Mutating a nanobody against a Brassica F-box associated protein

The target is an F-box associated domain-containing protein from Brassica, possibly just one domain of it. The site combines a stretch of strand from Lys96 to Arg104, neighboring strands, and a helical patch bearing Leu38, Arg41 and His42.

Target sequence: MFEFSCVIENVRYYYGDKGFLWYDEKLKDWRTINGLGLLVRHCRGGSGKIEMADYSGKLLMIWDKYKQYKHHPEKKIWCALIAFEKRNNDDEVWGKVEWANIVRTVPNSCVLLRSEIQAV

The binder is a 120-residue nanobody. Starting sequence: QVQLQESGGGLVQAGGSLRLSCAASGRTSSIFNMAWFRQTPGKEREFVAAINWSSGSTLYADSVKGRLTISRGNAKNTVSLQMNVLKPDDTAVYYCAAVVIADDDWVDYWGQGTQVTVSS

Co-folded model of the target and the binder:
Amino acid sequence: MFEFSCVIENVRYYYGDKGFLWYDEKLKDWRTINGLGLLVRHCRGGSGKIEMADYSGKLLMIWDKYKQYKHHPEKKIWCALIAFEKRNNDDEVWGKVEWANIVRTVPNSCVLLRSEIQAV
Amino acid sequence: QVQLQESGGGLVQAGGSLRLSCAASGRTSSIFNMAWFRQTPGKEREFVAAINWSSGSTLYADSVKGRLTISRGNAKNTVSLQMNVLKPDDTAVYYCAAVVIADDDWVDYWGQGTQVTVSS
């Protein structure tokens, strides 16, 4: 199981088994990010390995997605930009995928590297 | 289905300008974002710029910031790529791409490409 985190504008974000979480400093606990259900489902279709980075106050994210139902030797590499917004008097964080696209097709055995996210 | 058609490519001298256009047709109401990519011989297709269809938020590759501008076109269902201060390194086939939301997934569509050649 792969687990990834990153800090954006002094807020810690986490991606793992439970989807996307943010760390609430007031409660000293991790809390669910709303609005990213489609993204989480799409990310589950790959190896589970992702890359995350701060891009001007937004999350830049790269992940793989298999063509699981066919004998394809290749998978697609996706990239997305996610904006976060606090709502309800800072009690909730909502994510919005501002865009998403395939950026590369690679062999199924290819492992994502940190350098691929910097090329965007 | 969405069909994409690029136009505006051609030959231009270094330092010059060119404006590419991409028209989307078909089931365009579900377009989520549009983007430009480019490809030179012997290299992988590379991200250039993207625009979110509803909000107008944009993203640019570092290699093109300040020189290339993506925007919604004046005609319905079009995007433009304004290319200024062109360099020989900008020579490539430029592809328009669209991502649509269909059946709880993201689906990508691509145009045929338009050649941009920048001579010294």

Residues are numbered sequentially along each chain, not by an antibody scheme. All structures and binding outcomes here are computed, not measured. Each trial mutates the best design so far, initially the starting sequence.

Trial 1 combines F32W, S55T and L59G. The binder's Phe32, in CDR1, rests against target Val97. In CDR2, Ser55 grazes target Lys96, and Leu59 lies against Tyr55, Leu81 and Trp99. The predicted interaction loses much of its strength against the starting design. The variant has no reliable placement on the target, so its contacts cannot say which mutation is responsible.

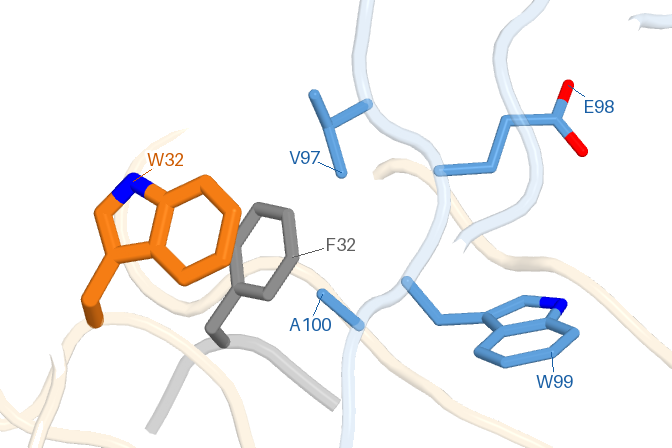
F32W beside target Val97 and Trp99, with the old side chain gray, the new one orange and target residues blue. These views use one predicted model apiece and draw its polar contacts as dashes; the text follows the consensus of the predictions, so the two can differ.

Trial 2 tries F32L, N52F and L59I. Besides the hydrophobic contacts of Phe32 and Leu59, this alters Asn52 in CDR2, which hydrogen-bonds to the backbone of target Glu98. Scoring suggests poorer binding. No dependable pose emerges. Phenylalanine's side chain cannot make that hydrogen bond, which is one possible cost.

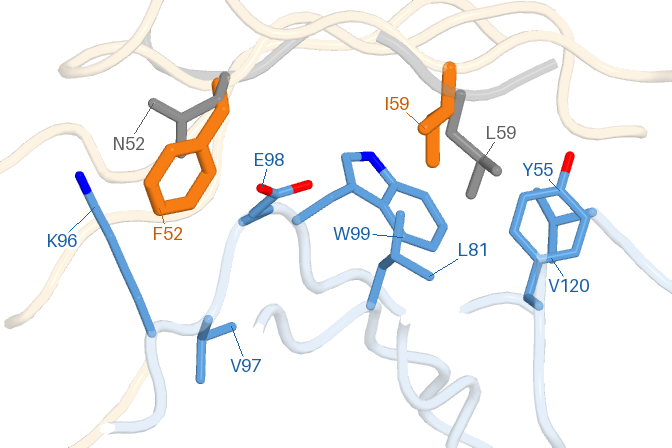
N52F and L59I near target Tyr55, Leu81, Glu98 and Trp99.

Trial 3 makes A35Y, S57R and L59F. Ala35 in CDR1 brushes target Asn101, Ser57 in CDR2 brushes Glu98, and Leu59 sits by Trp99. This binder is predicted to bind far more weakly than the best design so far. Its position is uncertain. Every replacement is larger than the original, so crowding is plausible.

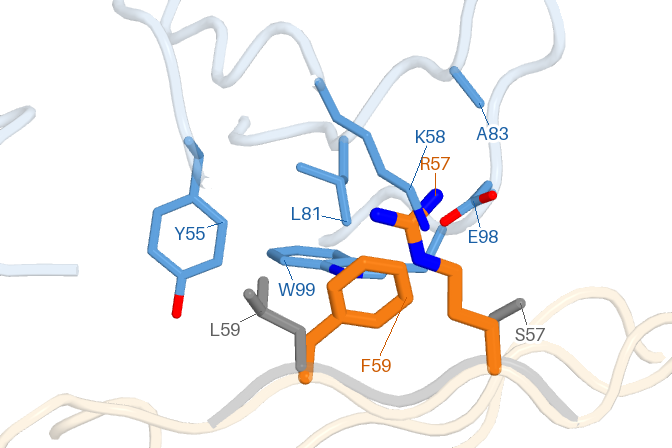
L59F and S57R, overlaid on the earlier pose, near target Tyr55, Glu98 and Trp99.

Trial 4 tests L59E alone, putting an acid where leucine touches target Tyr55, Leu81 and Trp99. Predicted binding is essentially preserved, and the mutation is not kept. Glu59 still touches Leu81 and Trp99 and forms a salt bridge with target Lys58, but it also approaches the negative Glu98. Attraction and repulsion may roughly cancel.

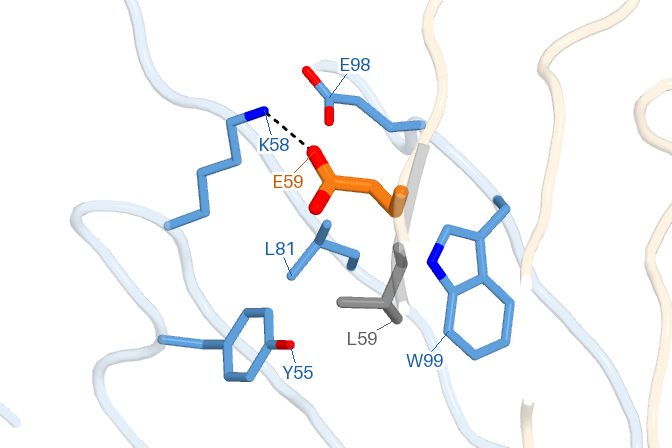
L59E among target Tyr55, Lys58, Leu81, Glu98 and Trp99.

Trial 5 tests N52K, replacing the asparagine that bonds to the backbone of target Glu98. The modelled interaction loses strength against the best design so far. With no trustworthy pose, the contacts offer no explanation. A nearby acid on the target evidently does not guarantee that lysine will help.

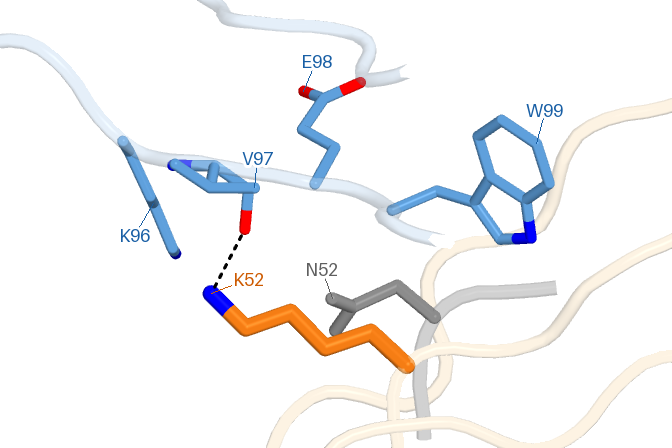
N52K beside target Lys96, Val97 and Glu98.

Trial 6 makes D105N in CDR3, neutralizing an aspartate that forms a salt bridge with target Lys65. Scoring suggests about the same binding, so Asp105 stays. Asn105 gives up the bridge and hydrogen-bonds to target His42, apparently an even exchange of polar contacts.

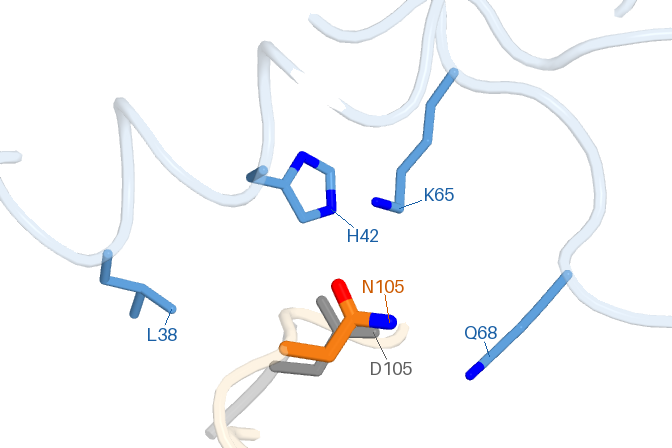
D105N near target His42 and Lys65.

Trial 7 pairs S57R with D104R. Ser57 lightly touches target Glu98, while Asp104 in CDR3 forms a salt bridge with Arg41. This binder is expected to bind about as strongly as the best design so far, which remains unchanged. Arg57 gains a salt bridge with Glu98 but sits near target Lys58, and Arg104 faces the like charge of Arg41. The gain may offset the repulsions.

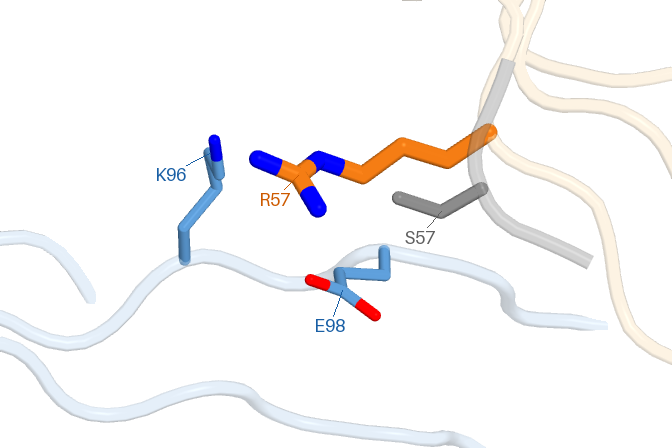
S57R near target Lys96 and Glu98.

Trial 8 combines N33A, A50F and D104Y. Asn33 in CDR1 and Ala50 in CDR2 both lie against target Trp99, and Asp104 pairs with Arg41. Predicted binding is severely impaired. The variant finds no convincing pose. Since trial 7 tolerates losing the Arg41 bridge, suspicion leans toward the mutations beside Trp99, where phenylalanine may not fit.

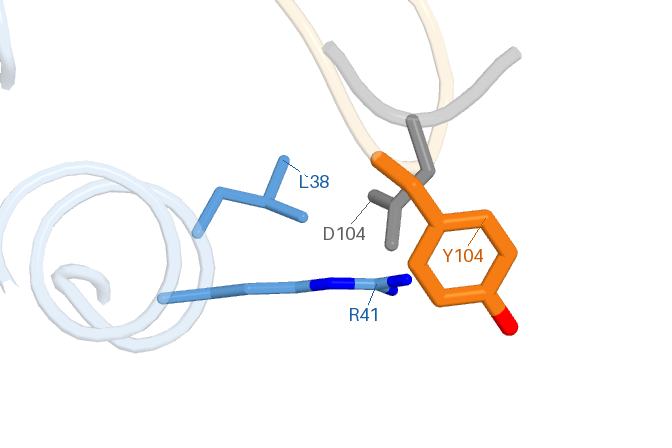
D104Y near target Leu38 and Arg41.

Trial 9 makes N33Y, N52K and L59F. Asn33 and Leu59 both contact target Trp99, while Asn52 bonds to the Glu98 backbone. The computed interaction is far weaker than that of the best design so far. No reliable complex is found. N52K is unfavorable alone, and the added aromatic rings may also crowd Trp99.

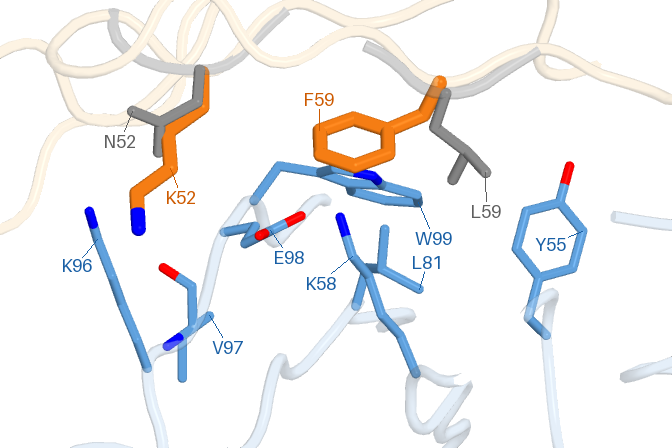
L59F and N52K, overlaid on the earlier pose, near target Tyr55, Glu98 and Trp99.

Trial 10 introduces S57D, L59P and V99E. Ser57 skims target Glu98, Leu59 meets Tyr55, Leu81 and Trp99, and Val99 in CDR3 contacts Asn101. Scoring suggests much poorer binding. The pose is unresolved. Asp57 might repel Glu98, proline might distort the binder's backbone, and Glu99 might bury a charge, but the trial cannot separate these possibilities.

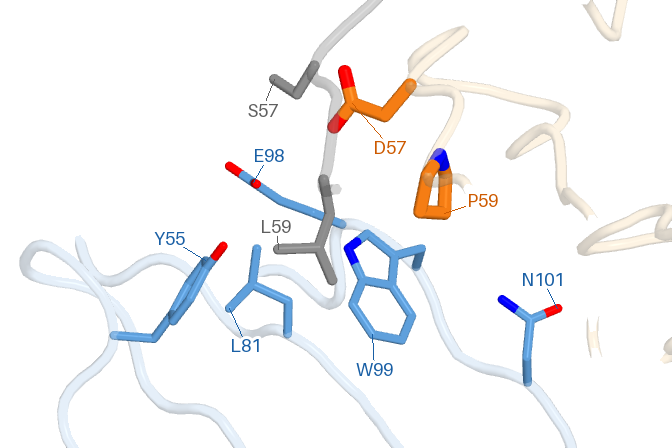
L59P and S57D near target Tyr55, Leu81, Glu98 and Trp99.

Trial 11 pairs L59S with D105E. Leu59 occupies the patch around target Tyr55, Leu81 and Trp99, and Asp105 pairs with Lys65. This binder is predicted to bind more strongly than the starting design, and both mutations are carried forward. Ser59 trades hydrophobic contact for a hydrogen bond to target Glu98, while the longer Glu105 keeps the Lys65 bridge. The unchanged Ser55 also gains a hydrogen bond to target Lys96. CDR2 may now sit better along the strand, though neither mutation can be credited alone.

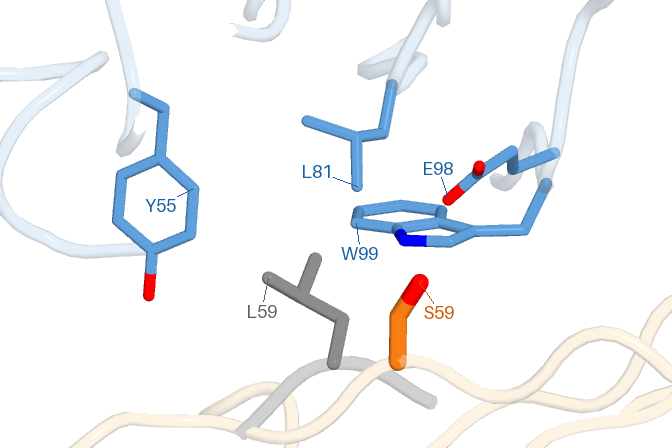
L59S near target Tyr55, Leu81, Glu98 and Trp99.

Trial 12 adds N52R, S55D and W106L. At this point Asn52 bonds to the backbone of target Val97 and Glu98, and Ser55 bonds to Lys96. Trp106 in CDR3 fills a hydrophobic patch including target Leu38, Leu39, His42, Trp63 and Trp78. Predicted binding is improved, making this the best design so far.

Arg52 keeps the Val97 backbone bond and lies along Lys96 and Glu98. Asp55 forms a salt bridge with Lys96, perhaps easing that lysine's repulsion of Arg52. Lys52 had no such acidic neighbor in trial 5. Leu106 covers less surface than tryptophan, but retains Leu38, His42 and Trp78 and hydrogen-bonds to His42 through its own backbone. The gain belongs to the mutations as a set.

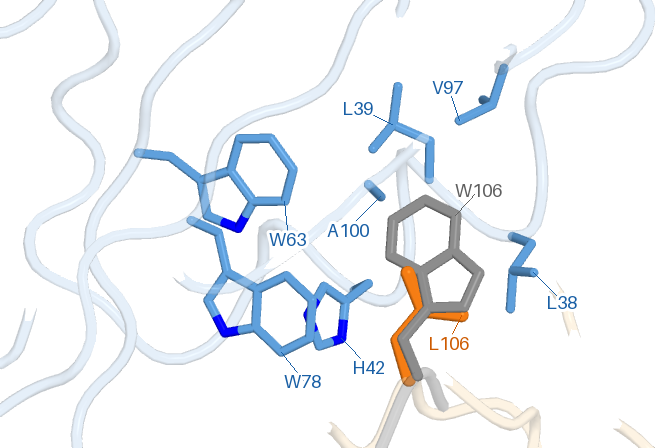
W106L among target Leu38, Leu39, His42, Trp63 and Trp78.

Trial 13 tries R52W and T58K. Arg52 runs along target Lys96 and Glu98 and bonds to the Val97 backbone, whereas Thr58 in CDR2 has no consistent target contact. The modelled interaction loses a great deal of strength. The variant cannot be placed with confidence. As with Phe52 earlier, an aromatic ring may suit this polar strand edge poorly, although Lys58 could contribute.

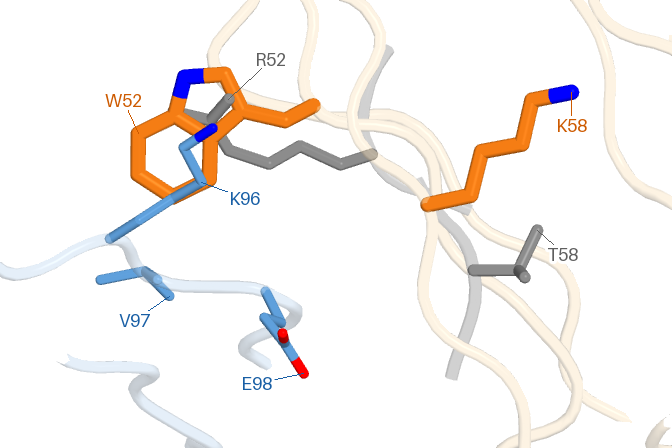
R52W and T58K near target Lys96, Val97 and Glu98.

Trial 14 combines N33S, A50D and I101V. Asn33 touches target Trp99 and now bonds to the Ala100 backbone, Ala50 also touches Trp99, and Ile101 in CDR3 meets Leu38. Scoring suggests far poorer binding. No credible pose results. An acid pressed against tryptophan could be costly, and the shorter Ser33 and Val101 may not reach their partners.

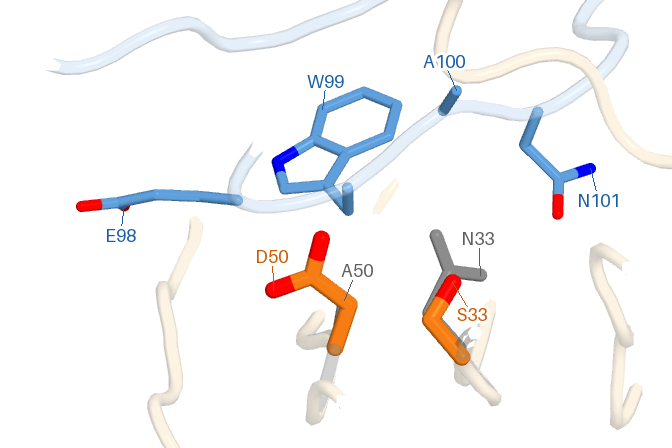
N33S and A50D, overlaid on the earlier pose, near target Trp99 and Ala100.

Trial 15 makes F32H and D55E. Phe32 covers target Val97, and Asp55 pairs with Lys96. This binder is expected to bind far more weakly than the best design so far. Its placement is again uncertain. Histidine is a more polar partner for valine, and the longer glutamate may misalign the salt bridge, so either could matter.

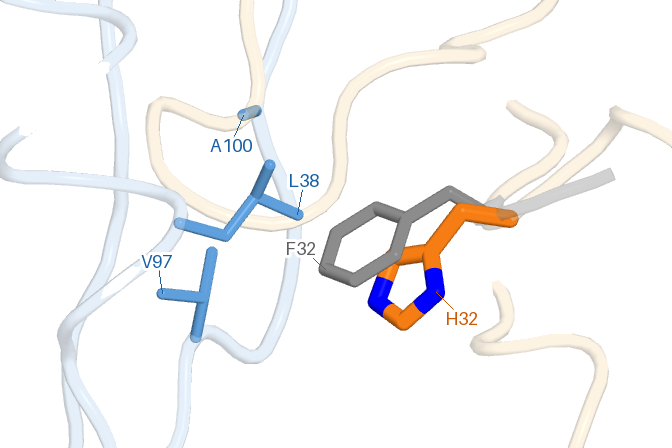
F32H, overlaid on the earlier pose, near target Leu38, Val97 and Ala100.

Trial 16 tests E105Y alone. Glu105 currently hydrogen-bonds to target His42 and forms a salt bridge with Lys65. Predicted binding is impaired. Tyr105 makes neither interaction and only grazes Leu38 and His42. Aspartate, asparagine and glutamate each engage Lys65 or His42, so this position seems to need at least one such polar contact.

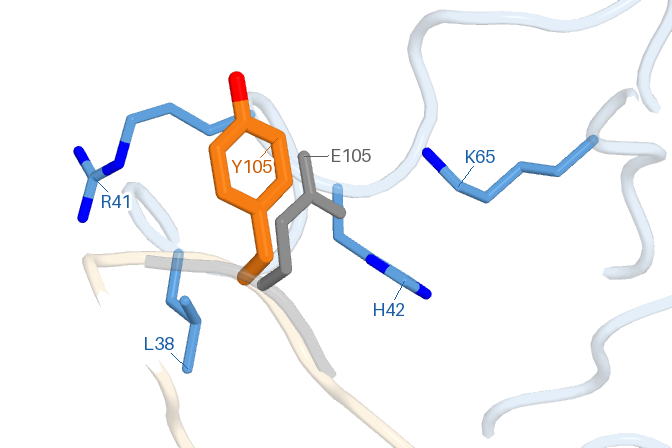
E105Y near target Leu38, His42 and Lys65.

Trial 17 tests D108N in CDR3, where aspartate forms a salt bridge with target Lys76 and touches Ile102. The computed interaction gains strength over the best design so far, and the mutation is kept. Asn108 loses the bridge but contacts Trp78 as well as Ile102, and hydrogen-bonds to Asn101 and the Ile102 backbone. Unlike a carboxylate, an amide can donate as well as accept hydrogen bonds, and it probably settles more easily beside hydrophobic residues.

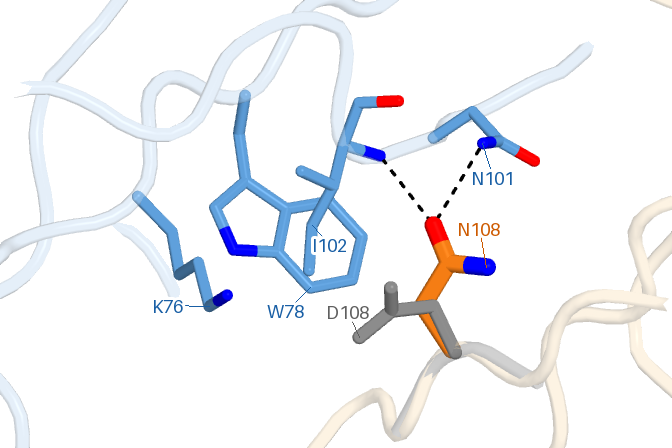
D108N among target Lys76, Trp78, Asn101 and Ile102.

Trial 18 pairs F32L with N108V. Phe32 rests on target Val97, while Asn108 touches Trp78 and Ile102 and bonds to Asn101 and the Ile102 backbone. Scoring suggests much poorer binding. Leu32 makes no sustained target contact, and Val108 keeps the nonpolar contacts but loses the hydrogen bonds. Both losses probably count, in unknown proportions.

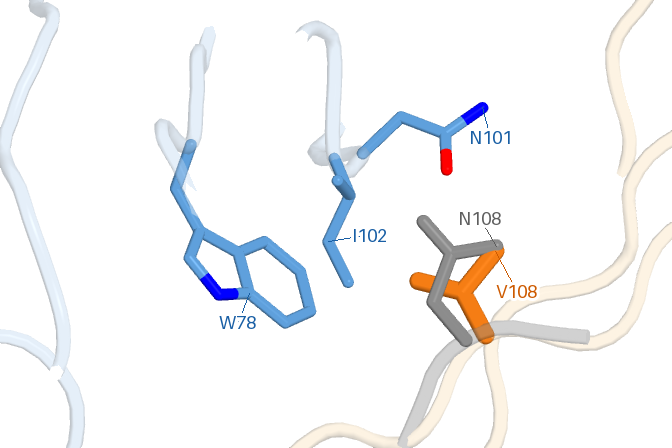
N108V near target Trp78, Asn101 and Ile102.

The best design overall comes from trial 17 and carries N52R, S55D, L59S, D105E, W106L and D108N. It is predicted to bind far better than the starting design, with a confidently modelled interface.

Final sequence: QVQLQESGGGLVQAGGSLRLSCAASGRTSSIFNMAWFRQTPGKEREFVAAIRWSDGSTSYADSVKGRLTISRGNAKNTVSLQMNVLKPDDTAVYYCAAVVIADDELVNYWGQGTQVTVSS

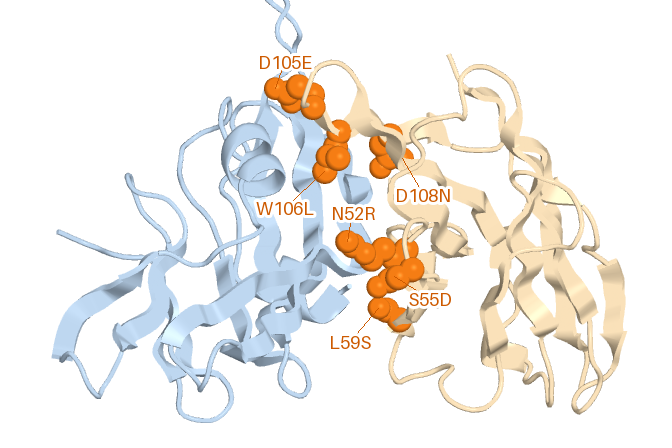
The final complex, with the target pale blue, the binder pale orange and the side chains that differ from the start as orange spheres.

The predictions favor a binder that follows the target's strand from Lys96 to Arg104, combining close packing with hydrogen bonds to its backbone. Binder Phe32 covers target Val97, while Asn33, Phe47 and Ala50 surround Trp99. Further along, framework Phe37 meets Asn101 and Val103, and Glu44 and Arg45 hold Arg104. In CDR2, the favored combination is Arg52 at the Val97 backbone, Asp55 paired with Lys96, and a small polar Ser59 bonding to Glu98.

In CDR3, the models favor aliphatic Ile101 and Leu106 against target Leu38, with Leu106 also reaching His42 and Trp78. Position 105 suits a polar side chain that engages Lys65 or His42. Position 108 suits a neutral amide that bonds to Asn101 and the Ile102 backbone, the only gain traced to a single mutation.

The predictions argue against tyrosine at 105 and a lone change to lysine at 52. More tentatively, because these mutations come only in groups, they discourage replacing Phe32, altering Asn33 or Ala50 beside target Trp99, and placing aromatic rings at 52 or 59. New salt bridges bring no clear predicted gain by themselves, so a well-placed hydrogen bond can be worth more here than an added charge.